Scientist: The target is a GYD domain-containing protein from Nitrososphaerota, or possibly one domain of it, and the starting design is a 77-residue minibinder.

Target sequence: MSSSHKLFGIFAIHSPESCPLNNAKSKEVFKEIHNKLQSNAVKYGVQEINGFYMSVLEHEWVILVKSNSAHDIEQLCIESGISSFNTVKIVPLTDYHDVLNRINQNQ

Starting design: SLSPELEDLALQAMFVFDQPRFMLSKFMRVYDRYKRAAKRLGVKAPESPMEFLEVAQAAAKEDPKAYARVARRLRAQ

Folding the sequences together gives this model.
């Protein structure tokens, strides 16, 4: 009926020296990360992975996911290897139009 | 060795798994169809979604050309 899962942003930042382009250990993690990310989404019941983007020069990754649980997303990050060389934030996100609707309903 | 119907469903599950935008609900619908087909055929189905993923991965590894044909078909839909 209505979706119970929510949008989260996974924001992961690493140093230049730990970047997969410059670090052999991080490169091996990066090569497997798509498969591990998807398989762990099945394992922990993460509902969607909507995108996986990188700012190469900022050394920052952005992964958009839908889930009912930030703890499931934490497990996703740990077991997929993202947190092995990144500092990670898991941030709830609200769509612009949902916020606009709330504002309009209060008026 | 999987029957043609079960192989096709396993390869469909692998296609859903491989998409850059992963949707668990689509994966679970293929799993439900696989379980129903397995029951009708009198064979054991995977007992969990993770076990089903292992079946899907094995099917695609065993016959990459079959997977490519299924993937091509599903992209055209």
């Amino acid at each position: 009926m209505s979706s119970s899962h929510k949008l989260f942003g996974i924001f992961a930042i690493h140093s230049p020296e730990s970047c997969p382009l410059n670090n052999a250990k991080s490169k091996e993690v990066f090569k497997e990360i798509h498969n591990k990310l998807q398989s762990n989404a099945v394992k922990y019941g993460v509902q969607e992975i909507n995108g996986f983007y990188m700012s190469v020069l900022e050394h920052e990754w952005v992964i958009l996911v839908k889930s009912n649980s930030a703890h499931d997303i934490e497990q996703l990050c740990i077991e997929s290897g993202i947190s092995s060389f990144n500092t990670v934030k898991i941030v709830p996100l609200t769509d612009y139009h949902d916020v606009l609707n709330r504002i309009n309903q209060n008026q | 060795s999987l029957s043609p119907e079960l192989e096709d469903l396993a390869l469909q599950a692998m296609f859903v798994f491989d998409q850059p935008r992963f949707m668990l609900s689509k994966f679970m619908r293929v799993y439900d169809r696989y379980k129903r087909a397995a029951k009708r055929l009198g064979v054991k189905a995977p007992e969990s979604p993770m076990e089903f993923l292992e079946v899907a991965q094995a099917a695609a590894k065993e016959d990459p050309k079959a997977y490519a044909r299924v993937a091509r078909r599903l992209r055209a839909q």

How do the two sit together?

Colleague: The structures and binding effects described here are all inferred by computation, not observed. The binder lies against a target helix and the strand after it. Binder residues Phe17, Phe27, Met50 and Leu53 cover the helix between target Asn35 and Lys43, while binder Gln19 and Gln57 hydrogen bond to Gln38 and Asn35. Along the strand, binder Arg21 bonds to the backbone of Asn50, Met23 rests on Glu48, and Phe22 and Leu24 pair backbone to backbone with Ile49 and Gln47.

Scientist: The first step changes binder phenylalanine 17 to leucine and leucine 24 to glutamine. What happens?

Colleague: The pair is predicted to be beneficial and becomes the current lead. Phe17 lay across target Asn35, Gln38 and Ser39, whereas Leu17 touches Gln38 and makes a backbone hydrogen bond to His34. Gln24 keeps the pairing with Gln47 and adds hydrogen bonds to the backbone of target Ala41 and Val46, which a leucine side chain cannot make. Binder Leu53 also reaches Val42. The glutamine's bonds are a plausible cause, but the credit can't be divided.

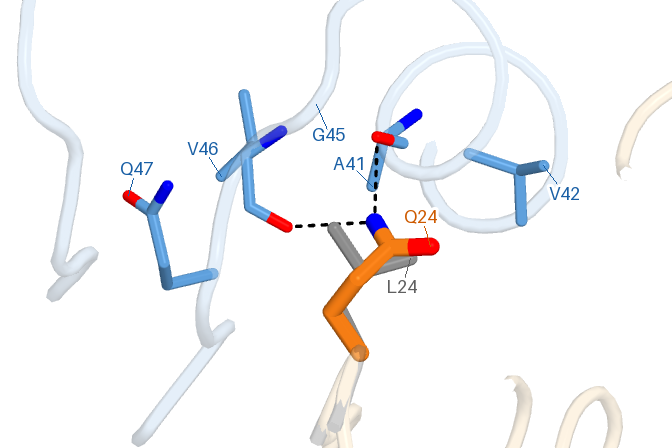
Leucine 24 to glutamine near target Ala41, Val46 and Gln47, with the old side chain gray, the new one orange and target residues blue. These views use one predicted model apiece and draw its polar contacts as dashes; the text counts only contacts that most of the models share.

Scientist: What about arginine 21 to serine with methionine 50 to glutamate?

Colleague: That is predicted to be neutral, so the lead stays. Ser21 gives up arginine's contacts with target Asn50 and makes a backbone bond to Gln38. Glu50 loses methionine's contact with Val42 but stays against Lys43, whose opposite charge may compensate. The bond to target His34 passes from Leu17 to Gln19.

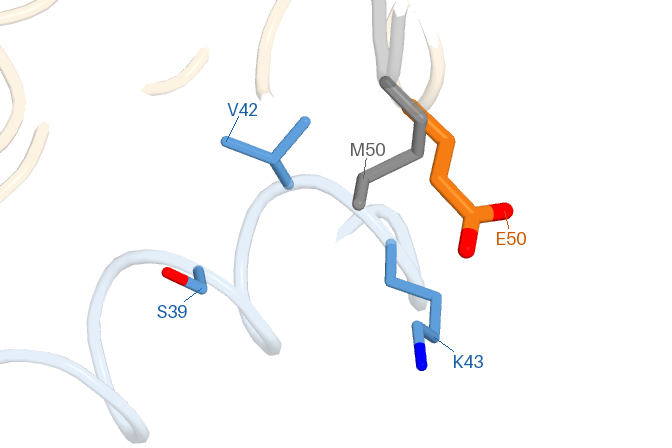
Methionine 50 to glutamate beside target Ser39, Val42 and Lys43.

Scientist: And proline 49 to glycine with methionine 50 to tryptophan?

Colleague: The predicted effect is strongly negative. Pro49 only grazed target Val42, and Met50 lay against Val42 and Lys43. The mutant has no reliable placement, so there are no new contacts to read. Glycine may loosen the binder's third helix, or tryptophan may be too bulky.

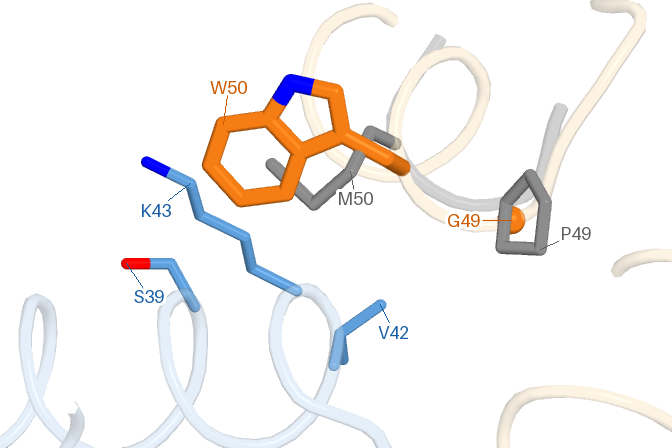
Methionine 50 to tryptophan and proline 49 to glycine, with target Ser39, Val42 and Lys43.

Scientist: How does leucine 17 to histidine fare alone?

Colleague: It is far less likely to bind, by the model. Leu17 touched target Gln38 and bonded through its backbone to His34, but with histidine the complex is no longer placed with confidence. The larger phenylalanine was accommodated here, so I suspect polarity more than size.

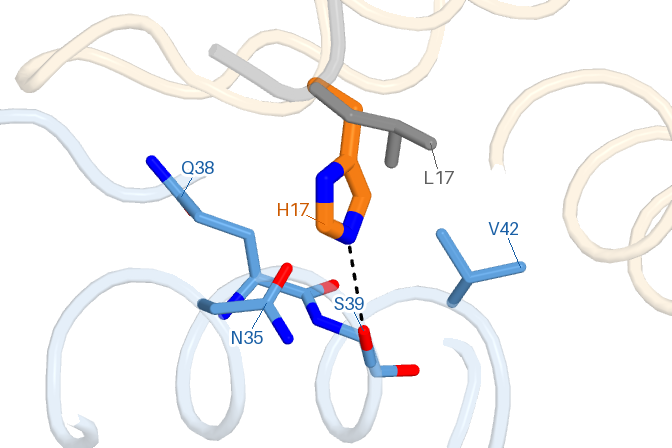
Leucine 17 to histidine, with target Asn35, Gln38, Ser39 and Val42.

Scientist: Take proline 49 to lysine.

Colleague: This mutation is computed to be favorable and joins the current lead. Where proline hardly reached target Val42, lysine lies against it and hydrogen bonds to its backbone. Carbonyls near the end of a helix often lack partners, so a long side chain with a donor at its tip probably suits this spot.

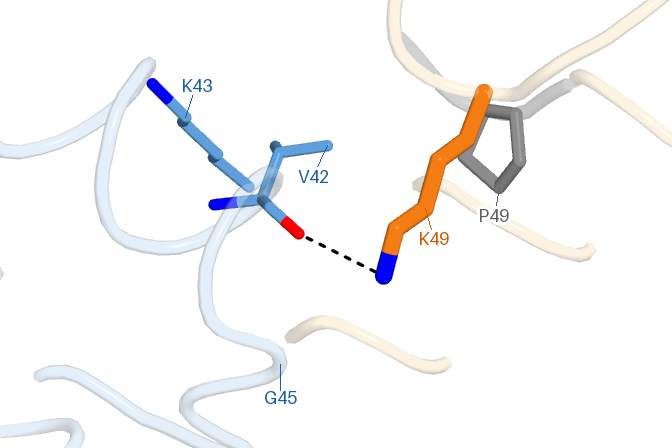
Proline 49 to lysine beside target Val42, Lys43 and Gly45.

Scientist: Suppose leucine 17 goes to glutamine and methionine 50 to glutamate.

Colleague: Together they are predicted to be severely deleterious. In the current lead, Leu17 only brushes target His34, Gln38 and Val42, and Met50 covers Val42 and Lys43. The mutant yields no trustworthy arrangement. Glu50 was tolerated in another pairing, which casts suspicion on Gln17 without isolating it.

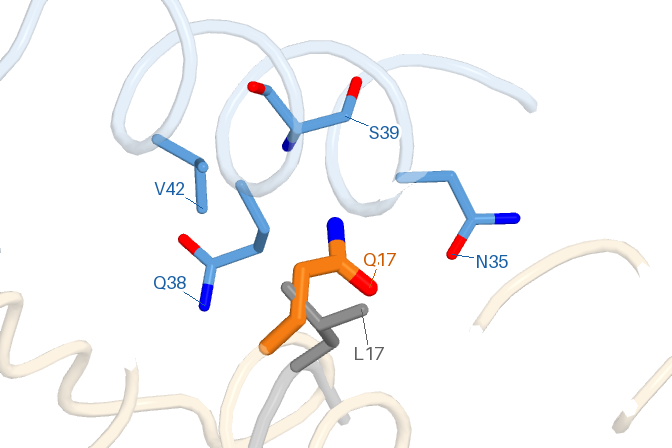
Leucine 17 to glutamine, with target Asn35, Gln38, Ser39 and Val42.

Scientist: What does glutamine 19 to arginine do?

Colleague: It is computed to be unfavorable. Gln19 made a backbone hydrogen bond to target Gln38, and Arg19 scarcely touches that residue. Since the bond came from the backbone, the side chain presumably acts indirectly, perhaps by shifting the binder's loop.

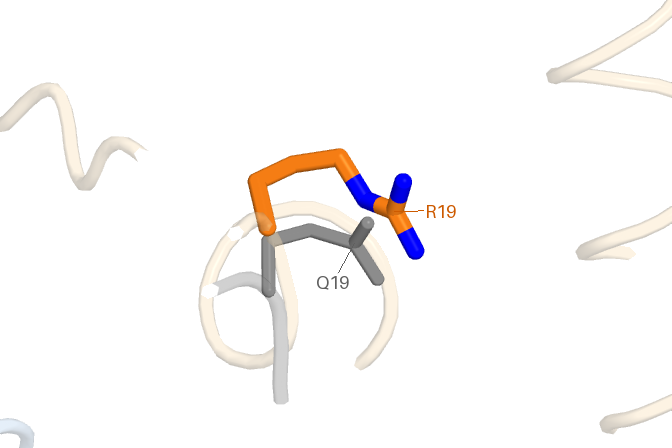
Glutamine 19 to arginine, with no target residue close enough to draw.

Scientist: Next is aspartate 18 to glutamate with leucine 53 to tyrosine.

Colleague: By the model, that design is much less likely to bind. Position 18 trades a faint contact with target His34 for one with Gln38. Tyr53 keeps Ser39 but loses leucine's contact with Val42. Binder Gln19 loses its bond to Gln38 as Leu17 gains one, and Arg21 leaves Asn50 for a salt bridge with Glu48. The ring may fit poorly and displace its neighbours, though the glutamate could contribute.

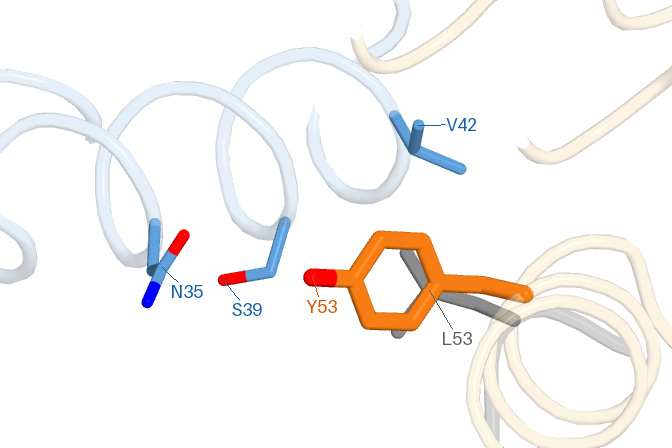
Leucine 53 to tyrosine beside target Asn35, Ser39 and Val42.

Scientist: And leucine 17 to threonine with phenylalanine 22 to tyrosine?

Colleague: The predicted effect is negative by a wide margin. Leu17 touched the target helix lightly, while Phe22 nestled against target Ala41, Val42 and Ile49. No dependable model of the new complex emerges. Both mutations add a hydroxyl to a nonpolar position, and burying either without a partner could be costly.

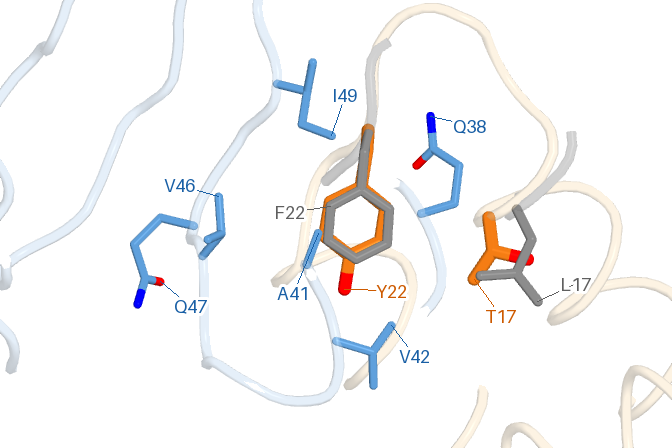
Phenylalanine 22 to tyrosine and leucine 17 to threonine, with target Gln38, Ala41, Val42 and Ile49.

Scientist: What comes of aspartate 18 to lysine?

Colleague: It is predicted to be neutral and isn't kept. Asp18 skimmed target His34, whereas Lys18 hydrogen bonds to Asn35, and binder Leu17 and Phe22 gain contacts with Gln38. These additions don't explain the flat result, although an exposed hydrogen bond often gains little over bonding to water.

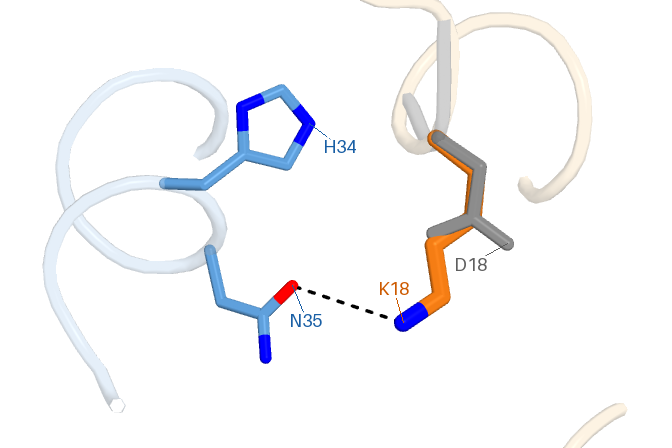
Aspartate 18 to lysine near target His34 and Asn35.

Scientist: How about phenylalanine 22 to tryptophan with leucine 53 to methionine?

Colleague: This step is computed to be highly unfavorable. Trp22 keeps phenylalanine's contacts, extends to target Gln38, Val46 and Glu48, and bonds to the Val46 backbone. Met53 touches Ser39 and Val42 as leucine did. However, binder Gln24 loses its bonds to Ala41 and Val46 and rests on Gly45. The larger ring may crowd out the glutamine, though methionine's share is unknown.

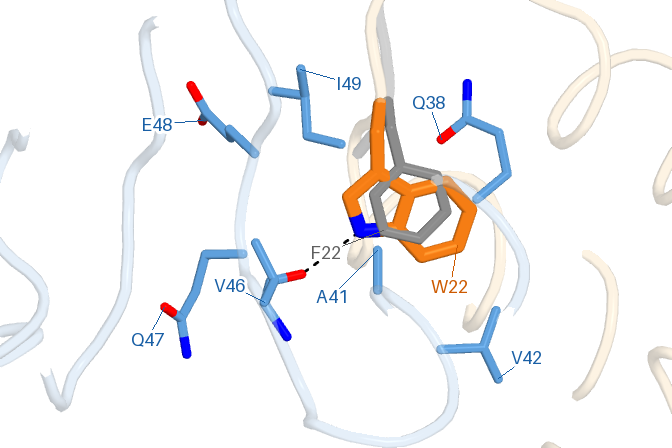
Phenylalanine 22 to tryptophan among target Ala41, Val42, Val46 and Ile49.

Scientist: Consider glutamine 19 to lysine with leucine 53 to phenylalanine.

Colleague: They are predicted to be strongly deleterious. Lys19 loses the backbone bond to target Gln38, much as arginine did. Phe53 keeps Ser39 but exchanges Val42 for Gln38, which Phe22 now touches too. Both rings tried at position 53 lose Val42, suggesting that leucine's shape fits better, but either mutation could be responsible.

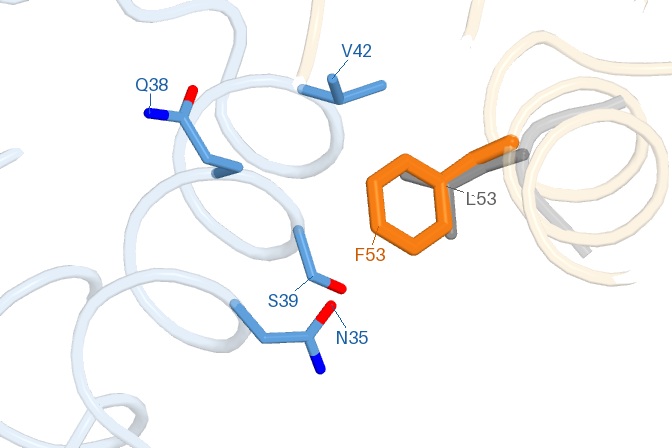
Leucine 53 to phenylalanine, with target Gln38, Ser39 and Val42.

Scientist: What about methionine 23 to serine?

Colleague: The predicted effect is positive, and serine enters the current lead. Met23 lay on target Glu48, while Ser23 just brushes Gln47. Elsewhere, binder Leu17 and Arg21 gain backbone bonds to Gln38, and Phe22 settles against it. Methionine may have been a poor partner for a charged surface, and a small polar residue may let the loop seat better.

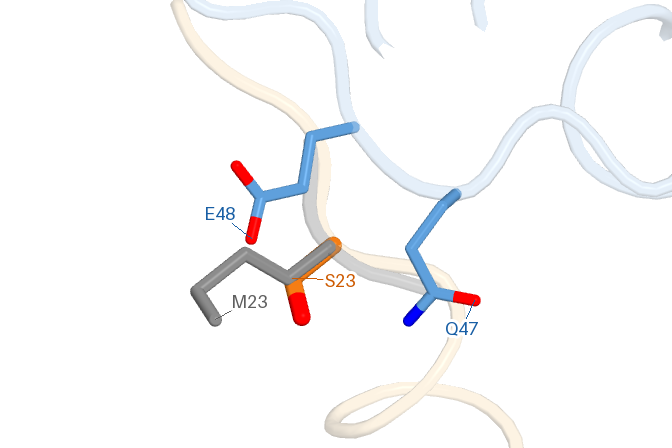
Methionine 23 to serine beside target Gln47 and Glu48.

Scientist: Now aspartate 18 to lysine with arginine 21 to threonine.

Colleague: This design is more likely to bind, by the model, and both mutations are carried forward. Asp18 had a backbone bond to target His34 in the lead, while Lys18 only skims His34 and Asn35. Thr21 loses arginine's hydrogen bond to Asn50 but still touches it and keeps the backbone bond to Gln38. Binder Gln19 replaces Leu17 as a partner for His34. Lys18 alone was neutral in an earlier lead, which hints at threonine or the combination, but the contacts offer no clear reason.

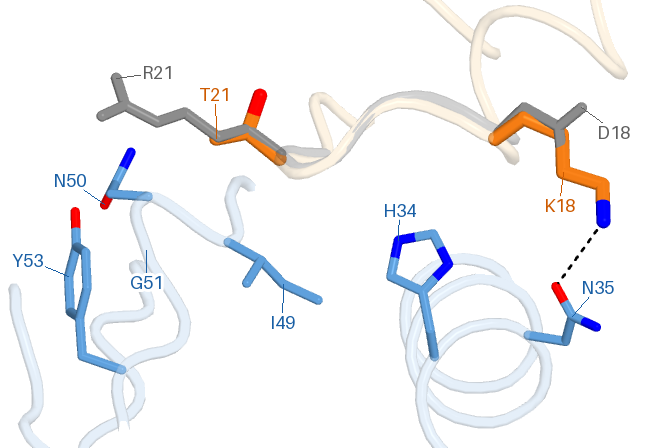
Arginine 21 to threonine and aspartate 18 to lysine, with target His34, Asn35 and Asn50.

Scientist: Does aspartate 63 to asparagine matter?

Colleague: It is predicted to be neutral, so the lead is unchanged. Neither side chain has a lasting contact with the target from this binder loop.

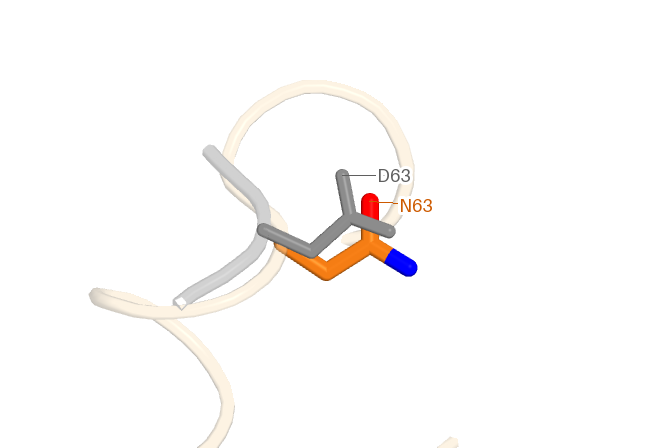
Aspartate 63 to asparagine, with no target residue near enough to show.

Scientist: And aspartate 8 to glutamate?

Colleague: The computed effect is negligible, and Asp8 stays. The mutation preserves the charge on the binder's first helix, and neither residue steadily engages the target.

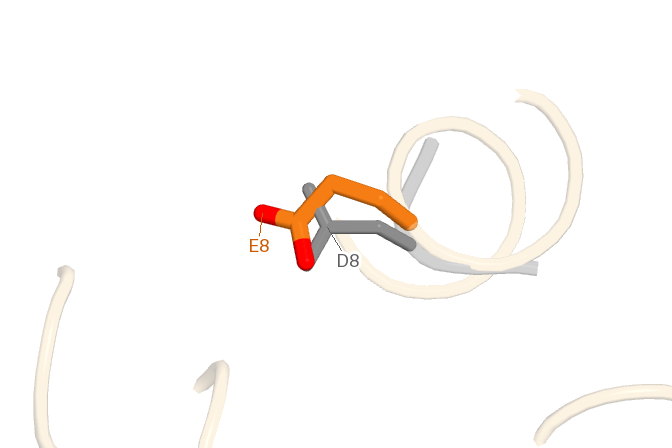
Aspartate 8 to glutamate, with no target residue within drawing range.

Scientist: What of lysine 35 to leucine?

Colleague: Binding is about as likely as before, by the model, and the mutation is left out. This position on the binder's second helix makes no persistent target contact with either side chain.

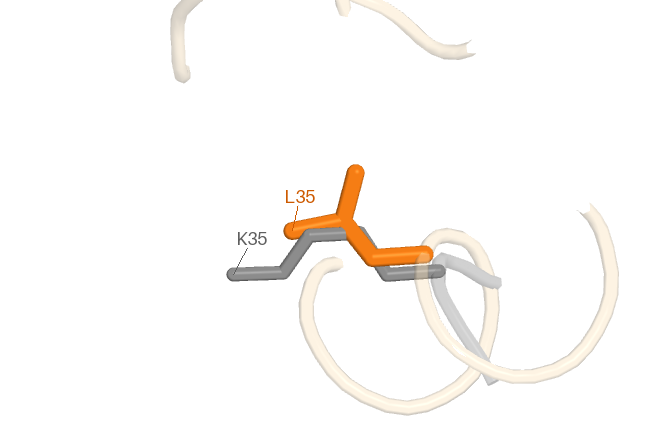
Lysine 35 to leucine, with no target residue close enough to appear.

Scientist: Which design comes out best overall?

Colleague: The one carrying Leu17, Lys18, Thr21, Ser23, Gln24 and Lys49. It is predicted to be far more likely to bind than the start, and its interface is modelled with confidence.

Final design: SLSPELEDLALQAMFVLKQPTFSQSKFMRVYDRYKRAAKRLGVKAPESKMEFLEVAQAAAKEDPKAYARVARRLRAQ

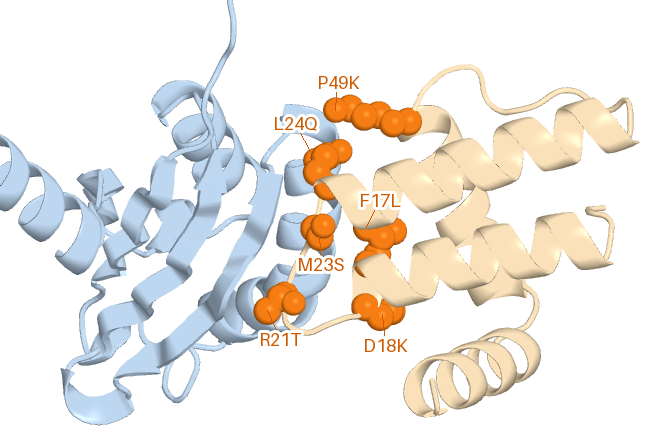
The whole final complex, with the target pale blue, the binder pale orange and side chains that differ from the start as orange spheres.

Scientist: So what does this target want from a binder?

Colleague: The predictions favor nonpolar cover around target Val42, supplied by binder Phe22, Phe27, Met50 and Leu53, together with backbone pairing from Phe22 and Gln24 to target Ile49 and Gln47. They favor side chains that donate hydrogen bonds to the target backbone, as Gln24 does at Ala41 and Val46, and Lys49 at Val42. Target Gln38 anchors the backbone of binder Leu17, Gln19 and Thr21, while Ser25 and Gln57 add bonds to target Gln47 and Ser39.

The preferred side chains are nonpolar at binder position 17, glutamine at 19, and small and polar at 23, with threonine suitable at 21. The predictions argue against polar residues at 17 and long positive ones at 19. Larger rings at 22 and aromatics at 50 or 53 also look best avoided, though those were only tried alongside other mutations.